Interviewer: The target is an Hpt domain-containing protein from Rhodobacterales, and the binder is an antibody Fv.

Target: MDEVVEQVAILSPSETPGLDPERLAELYARLGARDGENMVCRAMEELACRLGQADRFYEEGDLAQMRKCTRALGAIAGEIGMTGLSRIAIDVVQCIDDGDAVALAATLARLARIGEGSLYAVWDLQDLSV

Starting design: VH: QVQLQESGPGLVKPSETLSLTCTVSGFSLRYSFLHWVRQAPGKGLEWLGVILSGGPTKYNTPFTSRLTISVDTSKNQFSLKLSSVTAADTAVYYCARSESDYLGHWGQGTLVTVSS VL: EIVLTQSPDFQSVTPKEKVTITCRASQSVSSNLHWYQQKPDQSPKLLIKHANQLQSGIPSRFSGSGSGTDFTLTINSLEAEDAATYYCQQSSGGTLTFGQGTKLEIK

Predicted structure:
């Protein structure tokens, strides 16, 4: 019973970190190996930068810049098929717009967890995709 | 501004564990790939391993049994432990941060000598 | 594992001359090949990323080219301050590999 409940919770699509391998494969098929790998490397750089900026703006209390940075993060994540990360980025922007500081802190923690997992998953998939 | 700084003992006895810490500032440690690289005197650069903060590691094959990289996000630090050292482990040790697959930011390096 | 082999190991050059350093990968690395400069007693510094993209703050006399297995770093008009050791680097399988280095000295 506990194992079944735990497995269902772990497999929740909205909270799963990383990239759908089929969407990554579709990207490579559309662009070719060279252009696909270049786009993924650039997206990883941009995602890592914007995740770090969002944390910094939050610590500084600059919610306007945090909002802009997080919207850009969500757009980049969505473009390369990181659906979970993109959805959480949208939720962070919503928390900022709602002025809900408690929800913002909690949702930023989710963004961080899924962001880290997504960066690793893309990095690991480049290794496997050859 | 992004900064990394290595610290730790400069002298380690053979068979003991080499332990180094890298203190970072100017970026979120949480979203960076954090690397250790070393350079034996007069030799080239040798990559040791990488950690994504709070998560997975990858180590260069010769070091998989001896190397541990860890992170302490509350202190903005990540660490290297290299066990069972010999004179061959004498080197300048660098910490570095990658932005995807290249190392854009480097610490100043710290020399560690393995000697009796 | 991918091996990066640089040529030459050492070169003594005259200021204002064009210098070419090569890096050959044992397998294709696409355009994911990067170049670093290391002056004596200093940390490496990123010069060029992704084969041909000049890093911010690096003089335009530095350029890179190549893809697949054969890559070149070019210094078009060598300055005295360019005396250093140069390394290429790639990432594959989540691991990083450096070339053995090319040392440049100024005559």
């Amino acid at each position: 019973m506990d194992e079944v409940v735990e497995q269902v919770a772990i497999l929740s699509p909205s909270e799963t970190p990383g990239l759908d391998p089929e969407r990554l494969a579709e990207l490579y098929a559309r662009l070719g190996a060279r252009d696909g790998e270049n786009m993924v490397c650039r997206a990883m750089e941009e995602l890592a930068c914007r995740l770090g900026q969002a944390d910094r703006f939050y610590e500084e209390g600059d919610l306007a810049q945090m909002r802009k940075c997080t919207r850009a993060l969500g757009a980049i994540a969505g473009e390369i098929g990181m659906t979970g990360l993109s959805r959480i980025a949208i939720d962070v922007v919503q928390c900022i717009d709602d002025g809900d500081a408690v929800a913002l802190a909690a949702t930023l923690a989710r963004l961080a967890r899924i962001g880290e997992g997504s960066l690793y998953a893309v990095w690991d998939l480049q290794d496997l995709s050859v | 501004q992004v900064q990394l700084q290595e610290s730790g003992p400069g002298l380690v006895k053979p068979s003991e564990t080499l332990s180094l810490t890298c203190t970072v500032s100017g970026f979120s440690l949480r979203y960076s790939f954090l690397h250790w690289v070393r350079q034996a005197p007069g030799k080239g650069l040798e990559w040791l391993g990488v950690i994504l903060s709070g998560g997975p590691t990858k180590y260069n094959t010769p070091f998989t049994s001896r190397l541990t990289i860890s992170v302490d996000t509350s202190k903005n630090q990540f660490s290297l432990k290299l066990s069972s050292v010999t004179a061959a482990d004498t080197a300048v040790y660098y910490c570095a941060r990658s932005e995807s697959d290249y190392l854009g930011h480097w610490g100043q390096g710290t020399l560690v000598t393995v000697s009796s | 594992e991918i091996v990066l082999t640089q040529s030459p190991d050492f070169q003594s050059v005259t200021p204002k001359e064009k210098v070419t350093i090569t890096c050959r990968a044992s397998q294709s690395v696409s355009s994911n090949l990067h170049w670093y400069q290391q002056k004596p007693d200093q940390s490496p510094k990123l010069l060029i990323k992704h084969a041909n993209q000049l890093q911010s703050g690096i003089p335009s006399r530095f350029s890179g080219s190549g893809s697949g297995t054969d890559f070149t770093l070019t210094i078009n008009s060598l300055e005295a301050e360019d005396a250093a050791t140069y390394y290429c680097q790639q990432s594959s399988g989540g691991t990083l590999t450096f070339g053995q280095g090319t040392k440049l000295e100024i005559k």

How does this design sit?

Designer: All the structures and effects here come from computation, not experiment. Binder residues carry H: or L: for the heavy or light chain, target residues have no prefix, and numbering is sequential along each chain.

The antibody lies against target helices, mostly through its heavy chain. In CDR-H1, H:R30 forms a salt bridge with E116, H:Y31 nestles around L51 and A112, and H:F33 rests on M44, L119 and W123. CDR-H2 covers Y120 and W123, while CDR-H3 meets E45. The light framework reaches E45 and R34.

Interviewer: What does L:G93Y do?

Designer: This CDR-L3 glycine only grazes D127. With tyrosine, predicted binding is about the same, so the parent, our best design so far, stays. The variant cannot be placed reliably, leaving the ring's contacts unknown.

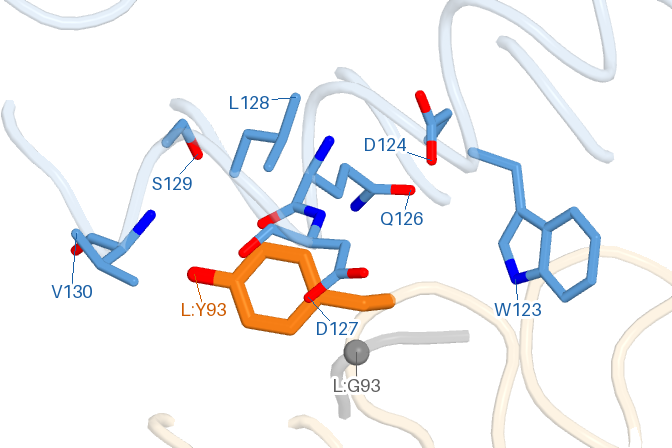
L:G93Y is overlaid on the parent's pose near W123, Q126 and D127, with the old residue gray, the new one orange and target residues blue. Throughout, dashed lines are the polar contacts of just the one model drawn; some don't hold up in repeat predictions, and the text doesn't count them.

Interviewer: And H:G54R?

Designer: That glycine, in CDR-H2, has no lasting contact with the target. The mutation is predicted to strengthen binding and is carried forward. The contacts don't explain why: arginine finds no steady partner either, L:K49 loses its salt bridge to E45, and H:D101 comes near that same negative charge.

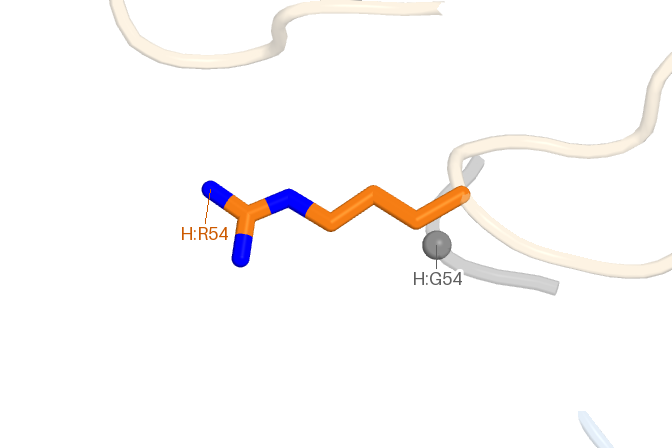
H:G54R is shown, with no target residue close enough to draw.

Interviewer: What about H:S28G?

Designer: The serine, in CDR-H1, brushes D55. By the model, the variant is about as likely to bind as the parent, which stays. Glycine makes no consistent contact, suggesting that the light touch contributes little.

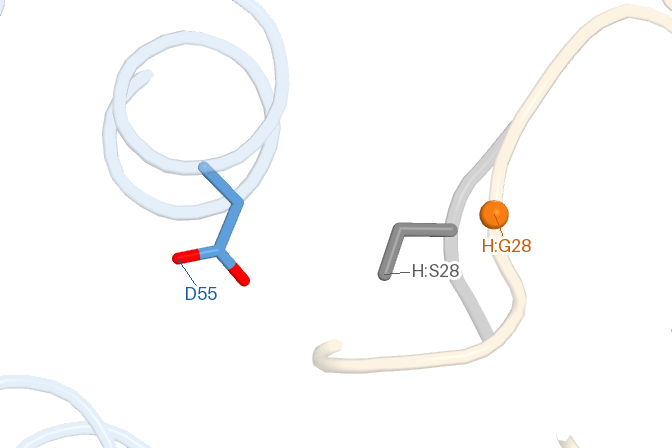
H:S28G is shown beside D55.

Interviewer: How does H:R30Y fare?

Designer: The arginine lies against A112 and pairs with E116. Tyrosine is predicted to bind worse, so arginine remains. The variant has no dependable pose, but losing the positive charge beside a glutamate is a plausible cause.

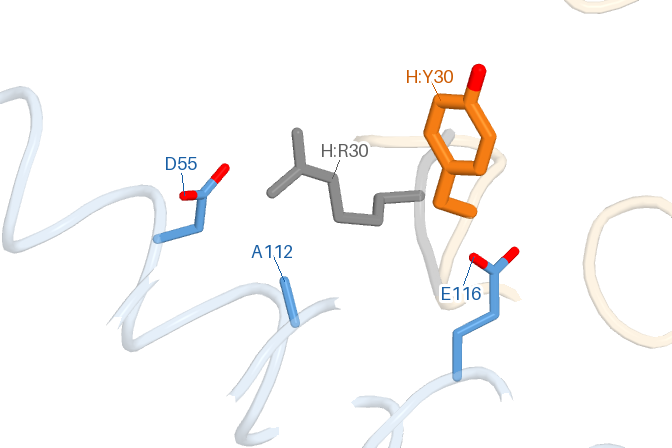
H:R30Y appears with D55, A112 and E116.

Interviewer: What happens with L:G93R?

Designer: In this parent, the glycine skims Q126 and D127. The variant is more likely to bind, by the model, and becomes the parent. Arginine makes only glancing contact with Q126, D127 and V130. Attraction to this acidic end of the target might help, which neutral tyrosine could not offer, but no salt bridge appears here.

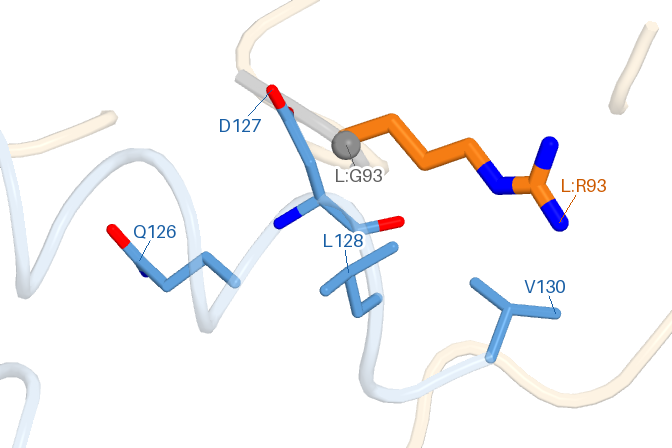
L:G93R is shown near Q126, D127, L128 and V130.

Interviewer: And H:R30Y on this parent?

Designer: Here the arginine rests against E116. The mutation is predicted to weaken binding greatly and is dropped. Its placement is again uncertain, though both results suggest that an aromatic ring cannot replace a flexible, positive side chain near E116.

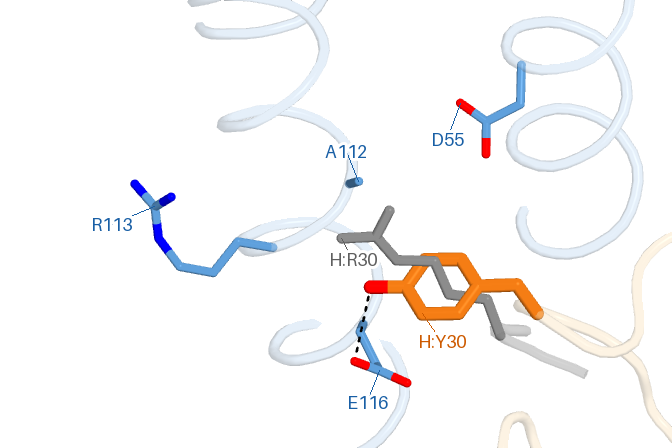
H:R30Y is drawn with D55, A112, R113 and E116.

Interviewer: What does H:K58D change?

Designer: This CDR-H2 lysine lies against W123 and forms a salt bridge with D127. With aspartate, the design is far less likely to bind, by the model, so lysine stays. No trustworthy pose emerges, but a negative charge could be repelled by D124 and D127.

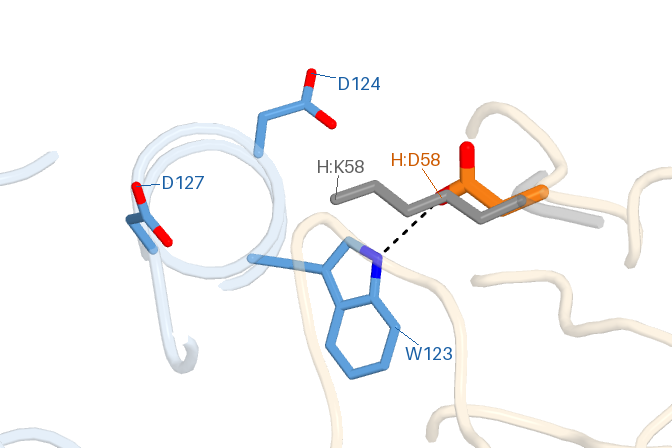
H:K58D is shown with W123, D124 and D127.

Interviewer: And H:K58Q?

Designer: It replaces the same lysine, on W123 and D127, with a neutral side chain. This variant is also predicted to bind far worse and is set aside. Its pose is unresolved too. Repulsion cannot explain both results, so the lysine's own charge, and perhaps its packing on tryptophan, probably matters.

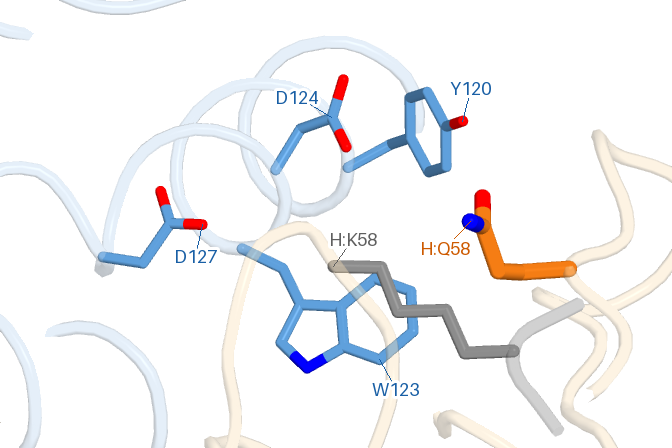
H:K58Q appears with Y120, W123, D124 and D127.

Interviewer: What about H:E99M?

Designer: The CDR-H3 glutamate lightly touches M44, E45 and A48. Predicted binding hardly changes, and the parent is retained. Methionine packs against E45, A48 and C49, and the antibody shifts. H:Y31 gains a hydrogen bond to D55, H:K58 pairs with D124 and L:S31 meets R34, while H:L52 leaves W123. The gains and the loss may offset each other.

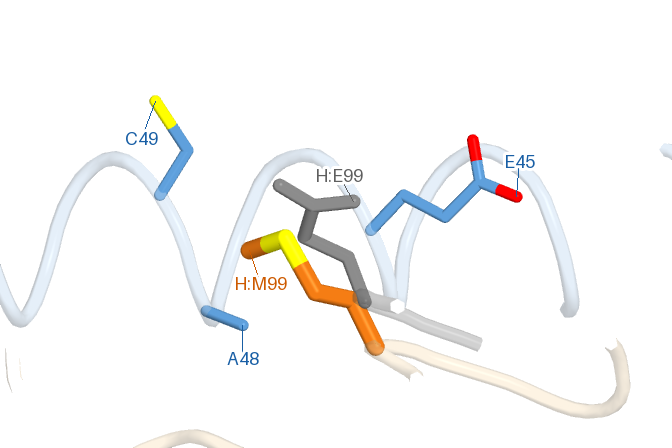
H:E99M is shown beside E45, A48 and C49.

Interviewer: How does L:S31W fare?

Designer: This CDR-L1 serine just reaches N38. Tryptophan is predicted to weaken binding and is not kept. The large ring finds no stable contact, so it seems to add bulk without useful packing.

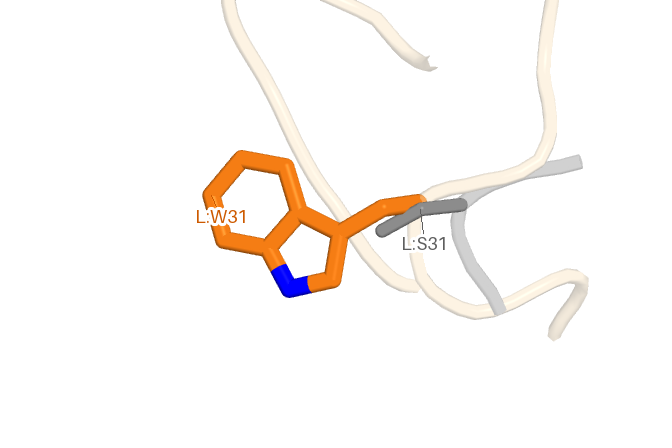
L:S31W is shown with the parent overlaid on the variant's pose and no target residue near enough to draw.

Interviewer: And L:S31L?

Designer: Leucine replaces the same serine at the edge of N38. By the model, this variant is much less likely to bind, so serine stays. There is no reliable pose to interpret, but both substitutions suggest that a small polar residue suits this polar rim better than a greasy one.

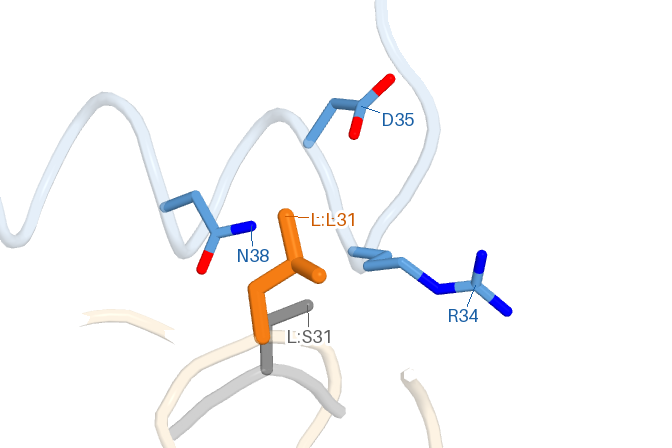
L:S31L is overlaid on the parent's pose near R34, D35 and N38.

Interviewer: What does H:Y31F do?

Designer: The tyrosine sits against A48, L51, G52, A112 and E116. Phenylalanine is predicted to bind better and joins the parent. It keeps those contacts except G52, while H:F33 gains packing on E45 and A48, and H:S98 hydrogen-bonds to E45. Removing the hydroxyl probably suits this largely nonpolar patch and may let neighboring residues settle.

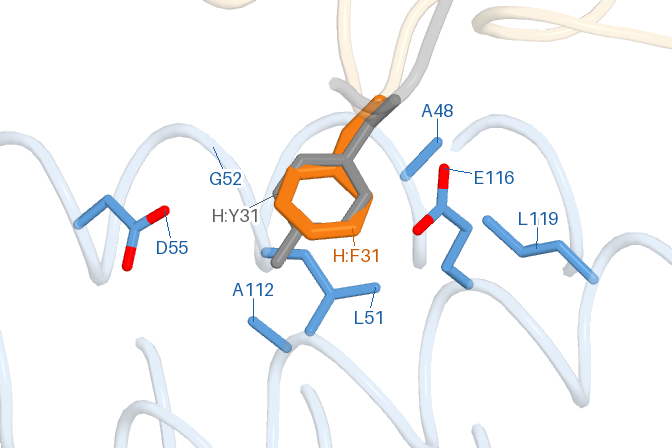
H:Y31F is shown among A48, L51, G52, D55, A112, E116 and L119.

Interviewer: What about H:F31M?

Designer: The ring contacts A48, L51, A112 and E116. The mutation is predicted to weaken binding, so phenylalanine remains. Methionine holds A48 and E116 but loses L51 and A112. Hydrophobicity alone seems insufficient, and a broad, flat ring probably spans these helices better.

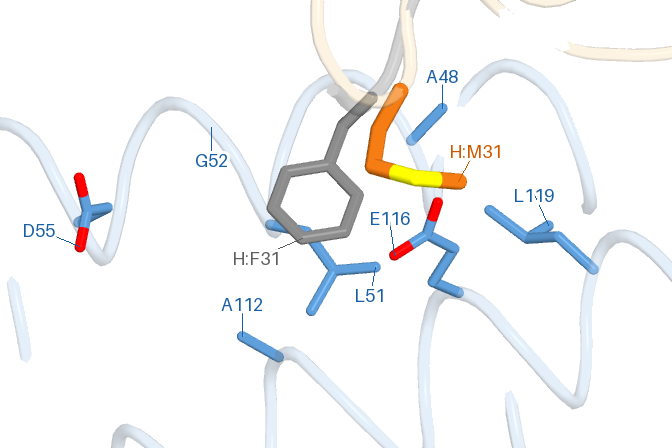
H:F31M is drawn with target residues including A48, L51, A112 and E116.

Interviewer: What happens with H:L52F+H:G104P?

Designer: The CDR-H2 leucine lies on L119, Y120 and W123, while the CDR-H3 glycine has no regular target partner. Together, the mutations are predicted to strengthen binding, and both are carried forward. Phenylalanine covers the same residues, proline makes no steady contact, and H:S53 gains a hydrogen bond to Y120. The ring may fit its aromatic neighbors better, or proline may stiffen the loop, but neither can be credited separately.

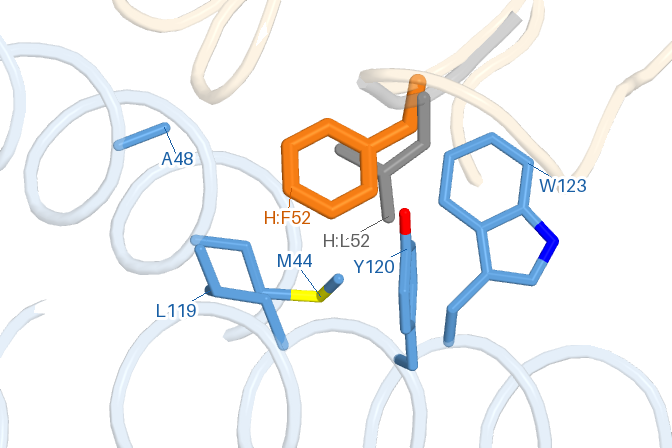
H:L52F is shown with M44, A48, L119, Y120 and W123.

Interviewer: And L:S92D?

Designer: This CDR-L3 serine hydrogen-bonds to R34. Aspartate makes the design more likely to bind, by the model, and is kept. It forms a salt bridge with R34 and a hydrogen bond to N38. That charge pairing appears to outweigh losses at R42, where L:N32 and L:H50 give up hydrogen bonds and L:H50 its packing.

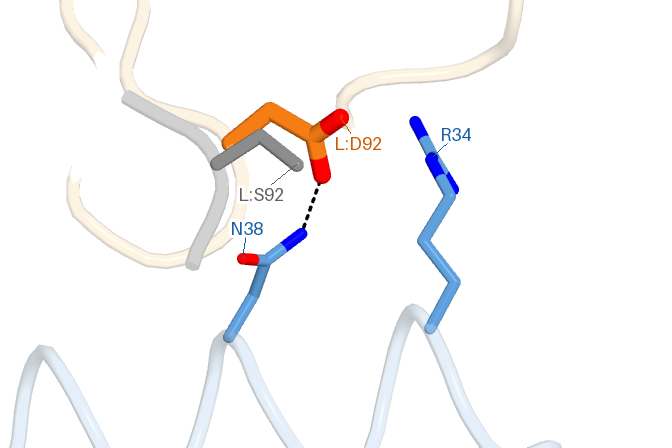
L:S92D appears beside R34 and N38.

Interviewer: Which design is best overall?

Designer: The one carrying H:Y31F+H:L52F+H:G54R+H:G104P+L:S92D+L:G93R.

Its sequence: VH: QVQLQESGPGLVKPSETLSLTCTVSGFSLRFSFLHWVRQAPGKGLEWLGVIFSRGPTKYNTPFTSRLTISVDTSKNQFSLKLSSVTAADTAVYYCARSESDYLPHWGQGTLVTVSS VL: EIVLTQSPDFQSVTPKEKVTITCRASQSVSSNLHWYQQKPDQSPKLLIKHANQLQSGIPSRFSGSGSGTDFTLTINSLEAEDAATYYCQQSDRGTLTFGQGTKLEIK

It is predicted to bind far better than the start, with a confidently modelled interface. Both added arginines now form salt bridges, H:R54 with E116 and L:R93 with E37. Neither bridge appears when its arginine is introduced, so they may not explain those earlier gains.

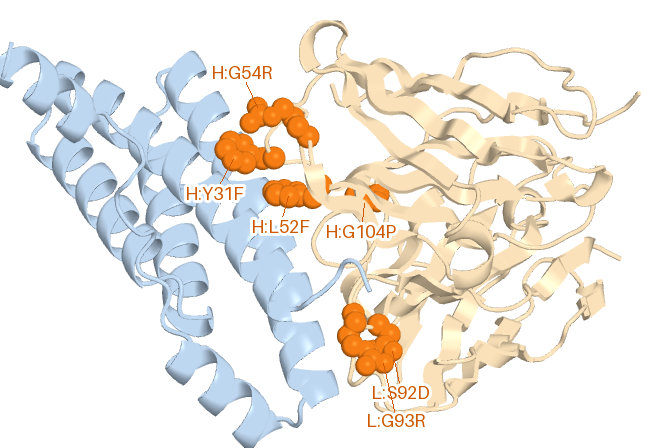
The whole final complex shows the target in pale blue and the binder in pale orange, with side chains that differ from the start as orange spheres.

Interviewer: What does this target want from a binder?

Designer: The predictions favor an aromatic center with complementary charges around it. Phenylalanine at H:31 spans A48, L51 and A112, while H:F33 and H:F52 cover the surface around M44, L119, Y120 and W123, although H:F52 is only assessed alongside H:P104. Small polar residues, H:S53, H:S98 and H:S100, supply hydrogen bonds.

Around that center, they favor arginine at H:30 and H:54 near E116, arginine at L:93, and aspartate at L:92 facing R34. They also favor keeping H:K58, even though it is not among the final pose's contacts.

They argue against tyrosine at H:30, acidic or neutral replacements at H:58, methionine in place of the H:31 ring, and bulky hydrophobic side chains at L:31.